# Reading a nanobody interface on an NRDE family protein

The surface covered by this nanobody, on an NRDE family protein from Gammaproteobacteria, consisted mostly of loops, with contributions from strands and helices. It offered a mixture of charged side chains, hydrophobic patches and accessible backbone.

Target sequence: MCLVVFAWKMHPEYRLVLAANRDEFHKRPARELHWWPDYPDILAGRDLQAGGTWLAVSKPGRFATVTNYREQLSQRPGLRSRGEIITNFVSSAAPVGKFVASLESDDYAGFSLLAADRDELWYVSNRGDEAVRLAPGVYGLSNASLDTPWTKLVRTRDALRNLTESGEVDETTLLRIMADRTPAPSTDVEAGNLPFVLAKALTAPHIVSAEYGTRCSTALTWSEQEKISVCERRFDVAGTASGDSRYSFAAT

Starting nanobody: EVKLVESGGGLVQPGGSLRLSCAASGFDVSSDLVGWYRQTPGKQRDLVADIDFFLRIFYGDSVKGRFTISRDNTKNTVYLQMNSLKPEDTAVYYCARRDDNEVYSKQYWGQGTQVTVSS

The predicted pose of the binder on its target:
């Protein structure tokens, strides 16, 4: 996952309101949001090369998503897939705090994790951030620590805050804030050795480029009555919507 | 099938230069993190340099300013230009790829090429 904005216990009807974008190389195969045949309580998209996921919910009422860090090749054999953290968490009944405390951080490449049940939402990273139980609030996560003030994060988080305060939270409004292709001002673009056009496109919440871009947007609500609703909107190489998958269920 | 084939190693005098090549097949070098590592007997492999899709480059401290990594997307090849070579640079040099995202990390290694810096 590359950009996540979420409201935790900030809405009278929803304990969680979340919108997210997954950016990835177009050639990397994935399956759309579905109930997993081999883990029938898991609702998630699936990375077909890795067999794991970037965001999941489960029938018992658990949620997780993960982001990565750039780092050097490990000499340690047998590093575990970060996607299994999500699979293991949403399949577990352990209290969230105990689950995150038990993570063997050295078994994985660098990550940040959001993990929730109906009562608690935790943020943890194996690259310097302490595990913390999040208070009610509106937050953003990208490829750095929670609430790192990237232009795309701040703009999208503020848009979500406005939706939450106005009561205009639904699938359509959540997907709309994640569809923003507006880049950072050209003066704020740090291209380095990248072609400027590509570097500028990477600053937007929704990325469109030839080899790499936003592959899907996710809208998620979790009501106080335990209804979980998830929509995944997929995009082609041109950034055109190519399909939606919608699911709704009562967490038990 | 992913393959990485190193070439250009050999014997060189101190202060000399070599250019290593890593020819890749089964993936595009422009899409992944690709780098050079080196290993002396009895030690772990050390990062020499890497380059990613976003053209972000990292050098190990001991080679910074002397070595240059580059990429030719049309030849699907990554190069290491090694200048001002020292006896301490004697090692087997490996090309490596990390196929990586938020859920997956897998490492692919070439067979290595010997570099010997000796008078």

All structures and binding changes described here were computed, not measured in the laboratory. Each variant was built from, and compared with, the best design so far, called the reference. Residues are numbered sequentially along each chain, not by an antibody convention.

## S31Y+F53W

The first variant enlarged two binder residues: Ser31 in CDR1, which touched target Phe25, and Phe53 in CDR2, which lay against target Phe25 and Tyr212. In the prediction, the pair seemed favorable to binding and became the reference.

Tyr31 reached target Phe25, Lys27 and Glu211, hydrogen-bonding to the last, while Trp53 kept the old partners. Other contacts shifted, and binder Asp28 lost its salt bridge to target Lys27. Tyrosine's ring and hydroxyl plausibly suited this partly aromatic, partly charged patch, but the variant could not separate the two replacements.

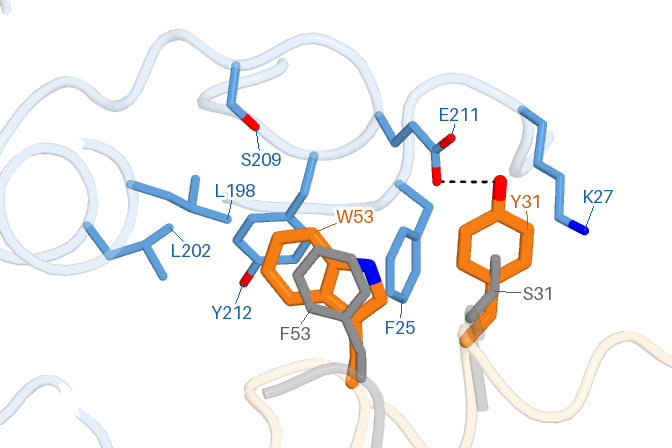
S31Y+F53W near target Phe25, Lys27, Glu211 and Tyr212, with old side chains gray, new ones orange and target residues blue. Dashes in these pictures mark polar contacts in a single prediction; only those that persist from model to model count as bonds in the text.

## S30K

Binder Ser30, in CDR1, had no consistent contact with the target. With S30K present, the binder's modelled hold tightened, and the replacement was carried forward.

Lys30 formed a salt bridge with target Glu211. This added attraction probably outweighed contacts lost elsewhere, with target Tyr212 and Arg28.

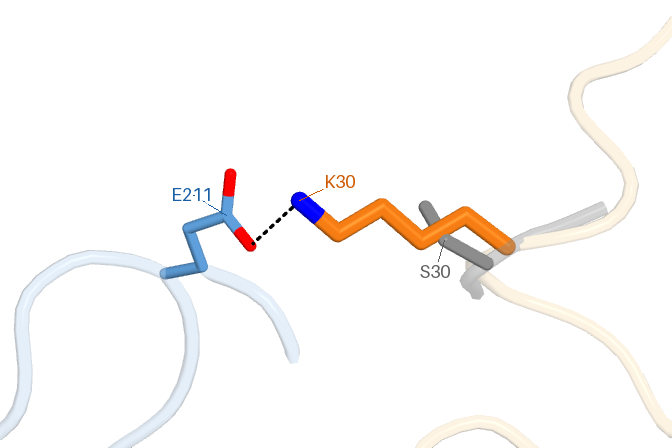
S30K beside target Glu211.

## D50K

This replacement reversed the charge of binder Asp50 in CDR2, a salt-bridge partner of target Arg70. By the computation, D50K probably left the nanobody binding far less tightly, so the reference stood.

No reliable bound arrangement emerged. Lysine presumably turned attraction to the arginine into repulsion.

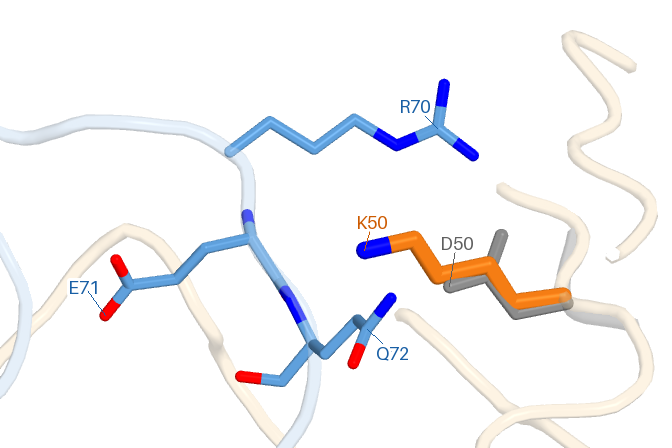
D50K laid onto the reference's pose, near target Arg70, Glu71 and Gln72.

## D50W

Binder Asp50, still paired with target Arg70, was next exchanged for a bulky neutral residue. Where D50W was made, predicted affinity fell steeply, and the variant was dropped.

The binder again could not be placed with confidence. Since tryptophan carries no positive charge, losing the compact carboxylate was the simpler explanation for both results here.

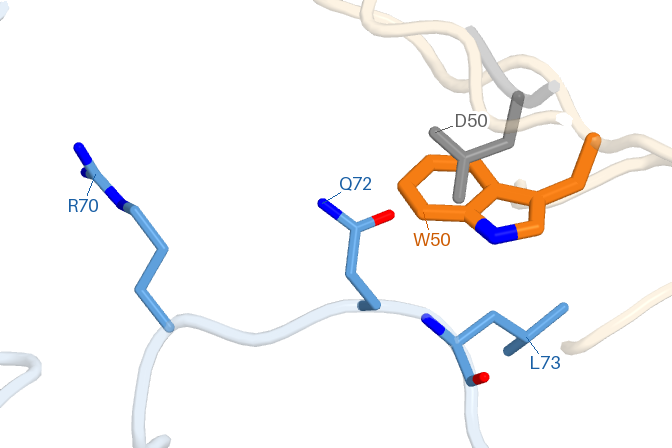
D50W near target Arg70, Gln72 and Leu73.

## R56Q+E102L

Binder Arg56 in CDR2 lay against target Arg70, making a backbone hydrogen bond despite their like charges. Binder Glu102 in CDR3 nestled among target Trp54, Val66, Thr67 and Asn68, forming a salt bridge with Arg22 and a hydrogen bond to the backbone of Met1. The expected effect of R56Q+E102L was much weaker binding, and neither replacement was kept.

The complex was too uncertain to read. Leucine cannot reproduce glutamate's polar bonds, which may have outweighed any relief of repulsion at position 56, although either replacement could have been responsible.

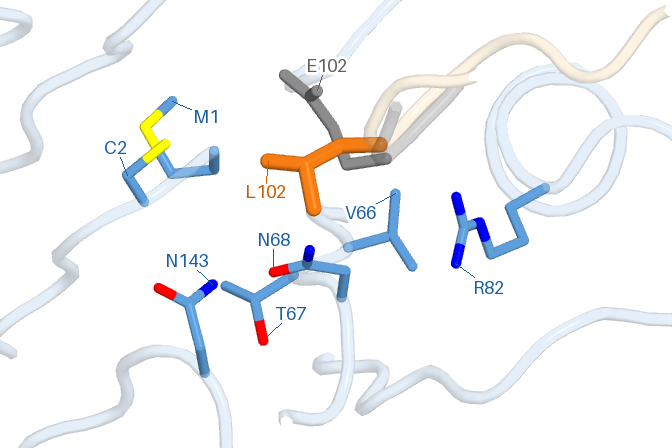
E102L among target Met1, Val66, Thr67, Asn68 and Arg82.

## L55D

Binder Leu55 in CDR2 rested against target Asn193 and Leu194. When it came to L55D, computed binding got much worse, leaving the reference unchanged.

There was no dependable structure to inspect. A short, charged aspartate would probably pay to shed water beside the target leucine while offering little hydrophobic contact.

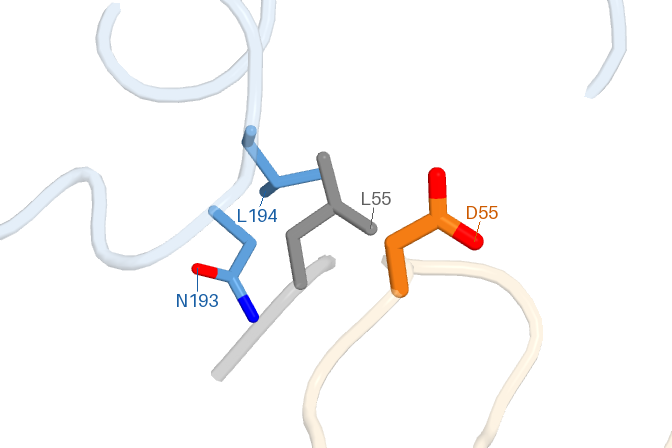
L55D beside target Asn193 and Leu194.

## V103Y

Binder Val103 in CDR3 fitted against target Asp47, Gly52, Thr53 and Trp54, while its backbone hydrogen-bonded with Ser81, Arg82 and Gly83. Placed in the reference, V103Y appeared strongly unfavorable to predicted binding and was set aside.

Tyr103 kept those interactions, added a hydrogen bond to target Asp47, and reached Ala50 and Gly83. Its own contacts therefore did not explain the result. The larger ring may have disturbed neighboring binder Glu102, which lost contact with target Val66 and a backbone hydrogen bond to Arg82.

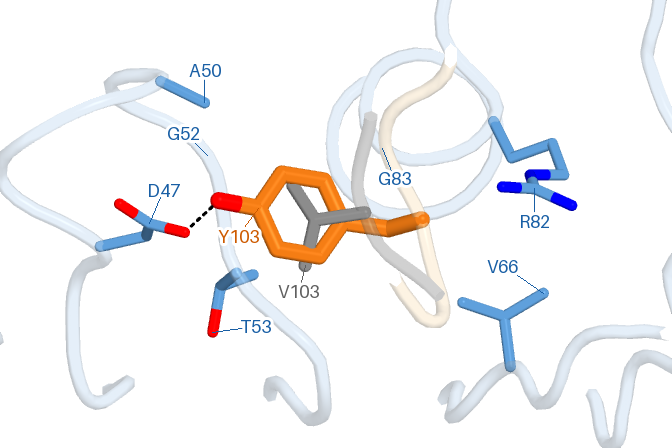
V103Y among target Asp47, Ala50, Gly52, Thr53 and Gly83.

## D99T

Binder Asp99 in CDR3 made a salt bridge with target Arg28 and a hydrogen bond to Gln49. With D99T present, the modelled grip loosened greatly, so aspartate stayed.

The variant had no trustworthy placement. Threonine can hydrogen-bond but lacks charge, suggesting that the pairing with arginine mattered.

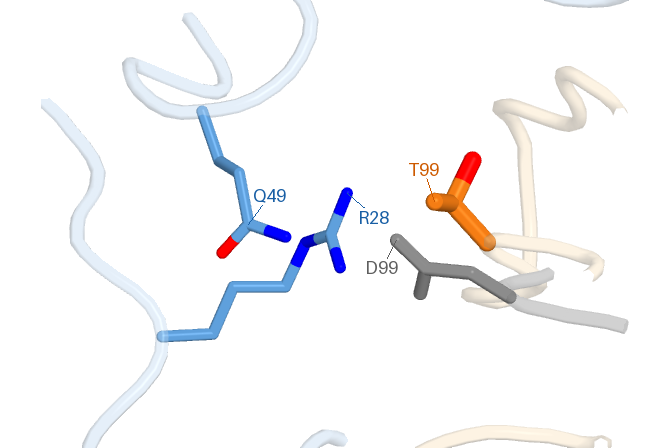
D99T beside target Arg28 and Gln49.

## E102D+Q107V

This variant shortened binder Glu102, the partner of target Arg22 and Met1. It also replaced binder Gln107 in CDR3, which touched target Leu73 and hydrogen-bonded to the backbone of Ser74. The pair was predicted to leave the nanobody binding far less tightly and was discarded.

New contacts could not be assigned reliably. Aspartate may have kept the charge without the necessary reach, while valine has no side-chain hydrogen-bond donor. Their separate effects remained unknown.

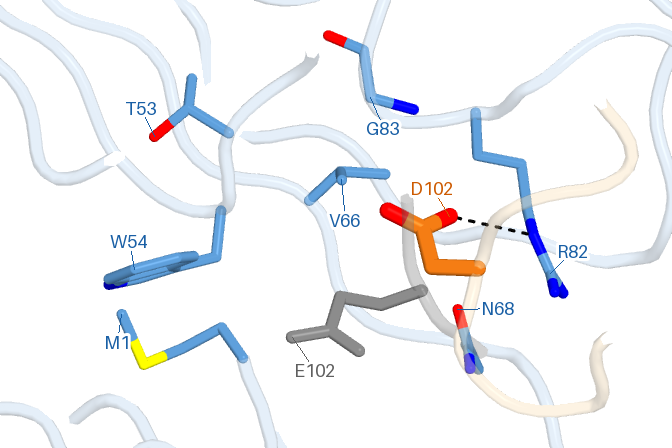
E102D among target Met1, Trp54, Val66, Asn68 and Arg82.

## W53F

Binder Trp53, by now touching target Phe25 and Glu211, was returned to phenylalanine. Where W53F was made, computed affinity climbed, and this variant became the reference.

Phe53 touched the same residues, so the contacts gave no clear explanation, though the smaller ring may have fitted more easily. The result suggested that the earlier gain from S31Y+F53W had come from the tyrosine.

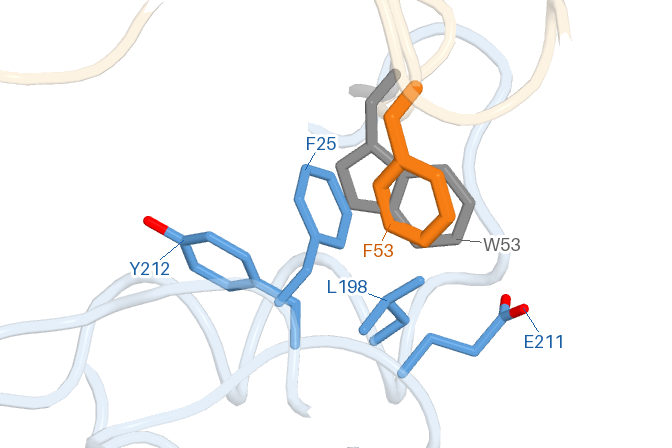
W53F near target Phe25, Leu198, Glu211 and Tyr212.

## N101E+E102F

Binder Asn101 in CDR3 hydrogen-bonded to target Glu24 and Asp47, while binder Glu102 engaged target Arg22 and Met1. The likely effect of N101E+E102F, as modelled, was far weaker binding, and the reference was retained.

No convincing complex was obtained. Glutamate at 101 would face acidic partners, and phenylalanine at 102 would trade polar bonds for bulk. Either could account for the loss.

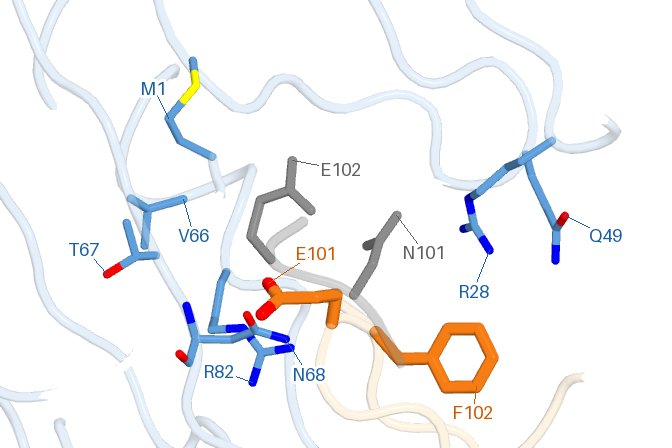
N101E+E102F laid onto the reference's pose, near target Met1, Arg28, Gln49, Asn68 and Arg82.

## E102D+Q107V with Phe53

This pair was tried again in the updated reference, where binder Glu102 still paired with target Arg22, and binder Gln107 with the backbone of target Ser74. In this setting too, predicted binding got much worse, and the pair was rejected.

The binder's position was again unresolved. Restoring Phe53 apparently could not compensate for these CDR3 changes.

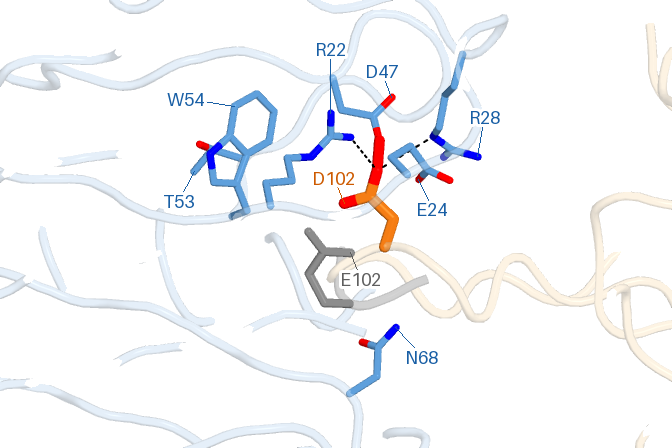
E102D near target Arg22, Glu24, Trp54 and Asn68.

## A96I+Q107Y

Binder Ala96 in CDR3 only grazed target Leu73, while binder Gln107 contacted both Leu73 and Ser74. Once placed in the reference, A96I+Q107Y seemed highly unfavorable to computed binding and was not adopted.

Both new side chains met target Leu73, and Tyr107 also reached Pro77. However, position 107 lost its hydrogen bond to target Ser74, and binder Arg98 lost those to the backbone of target Glu71 and Gln72. Binder Tyr37 picked up a bond to Ser74, but the combined bulk may have cost more in polar contacts than it returned.

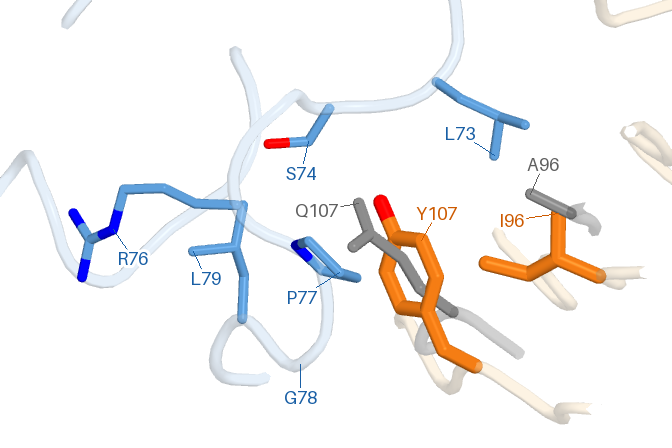
A96I+Q107Y near target Leu73, Ser74 and Pro77.

## Y31K

Binder Tyr31 lay against target Phe25 and Lys27 and hydrogen-bonded to Glu211. With Y31K present, the predicted hold loosened sharply, so tyrosine remained.

The bound geometry was uncertain. Lysine might have paired with Glu211, but it removed the ring and brought positive charge near target Lys27 and binder Lys30, probably a poor exchange.

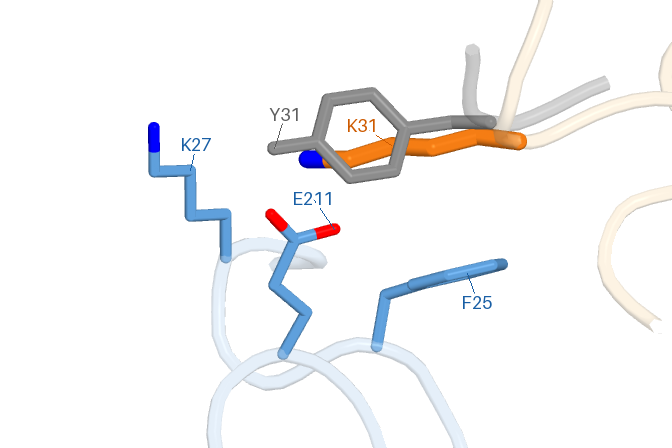
Y31K beside target Phe25, Lys27 and Glu211.

## The resulting design: S30K+S31Y

The best design carried S30K+S31Y, with position 53 back at phenylalanine. Its predicted binding was far better than that of the start, and its interface was modelled with moderate confidence.

Final sequence: EVKLVESGGGLVQPGGSLRLSCAASGFDVKYDLVGWYRQTPGKQRDLVADIDFFLRIFYGDSVKGRFTISRDNTKNTVYLQMNSLKPEDTAVYYCARRDDNEVYSKQYWGQGTQVTVSS

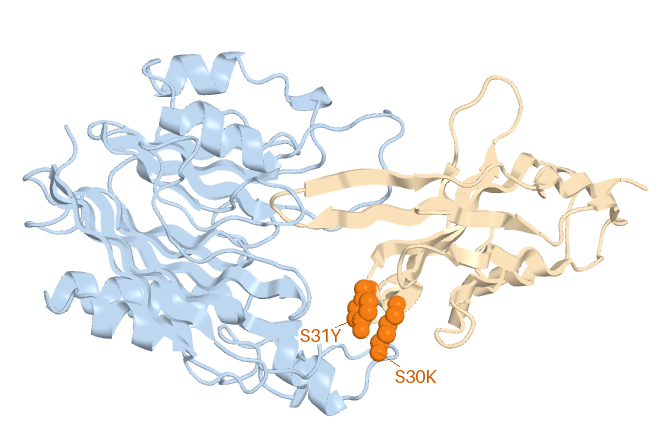
The whole final complex, with the target pale blue, the binder pale orange and side chains that differ from the start as orange spheres.

## What this target wants from a binder

In CDR1, the predictions favored lysine at 30 to meet target Glu211, and tyrosine at 31 against target Phe25. In CDR2, they favored aspartate at 50 facing target Arg70, phenylalanine over tryptophan at 53, and hydrophobic leucine at 55 beside target Leu194.

In CDR3, they favored an acid at 99 for target Arg28 and a compact valine at 103. They also supported keeping the polar binder residues Asn101, Glu102 and Gln107, although these were changed only in paired replacements.

The predictions argued against removing acids that face target arginines, putting aspartate at 55 or lysine at 31, and enlarging CDR3 side chains merely to add contacts.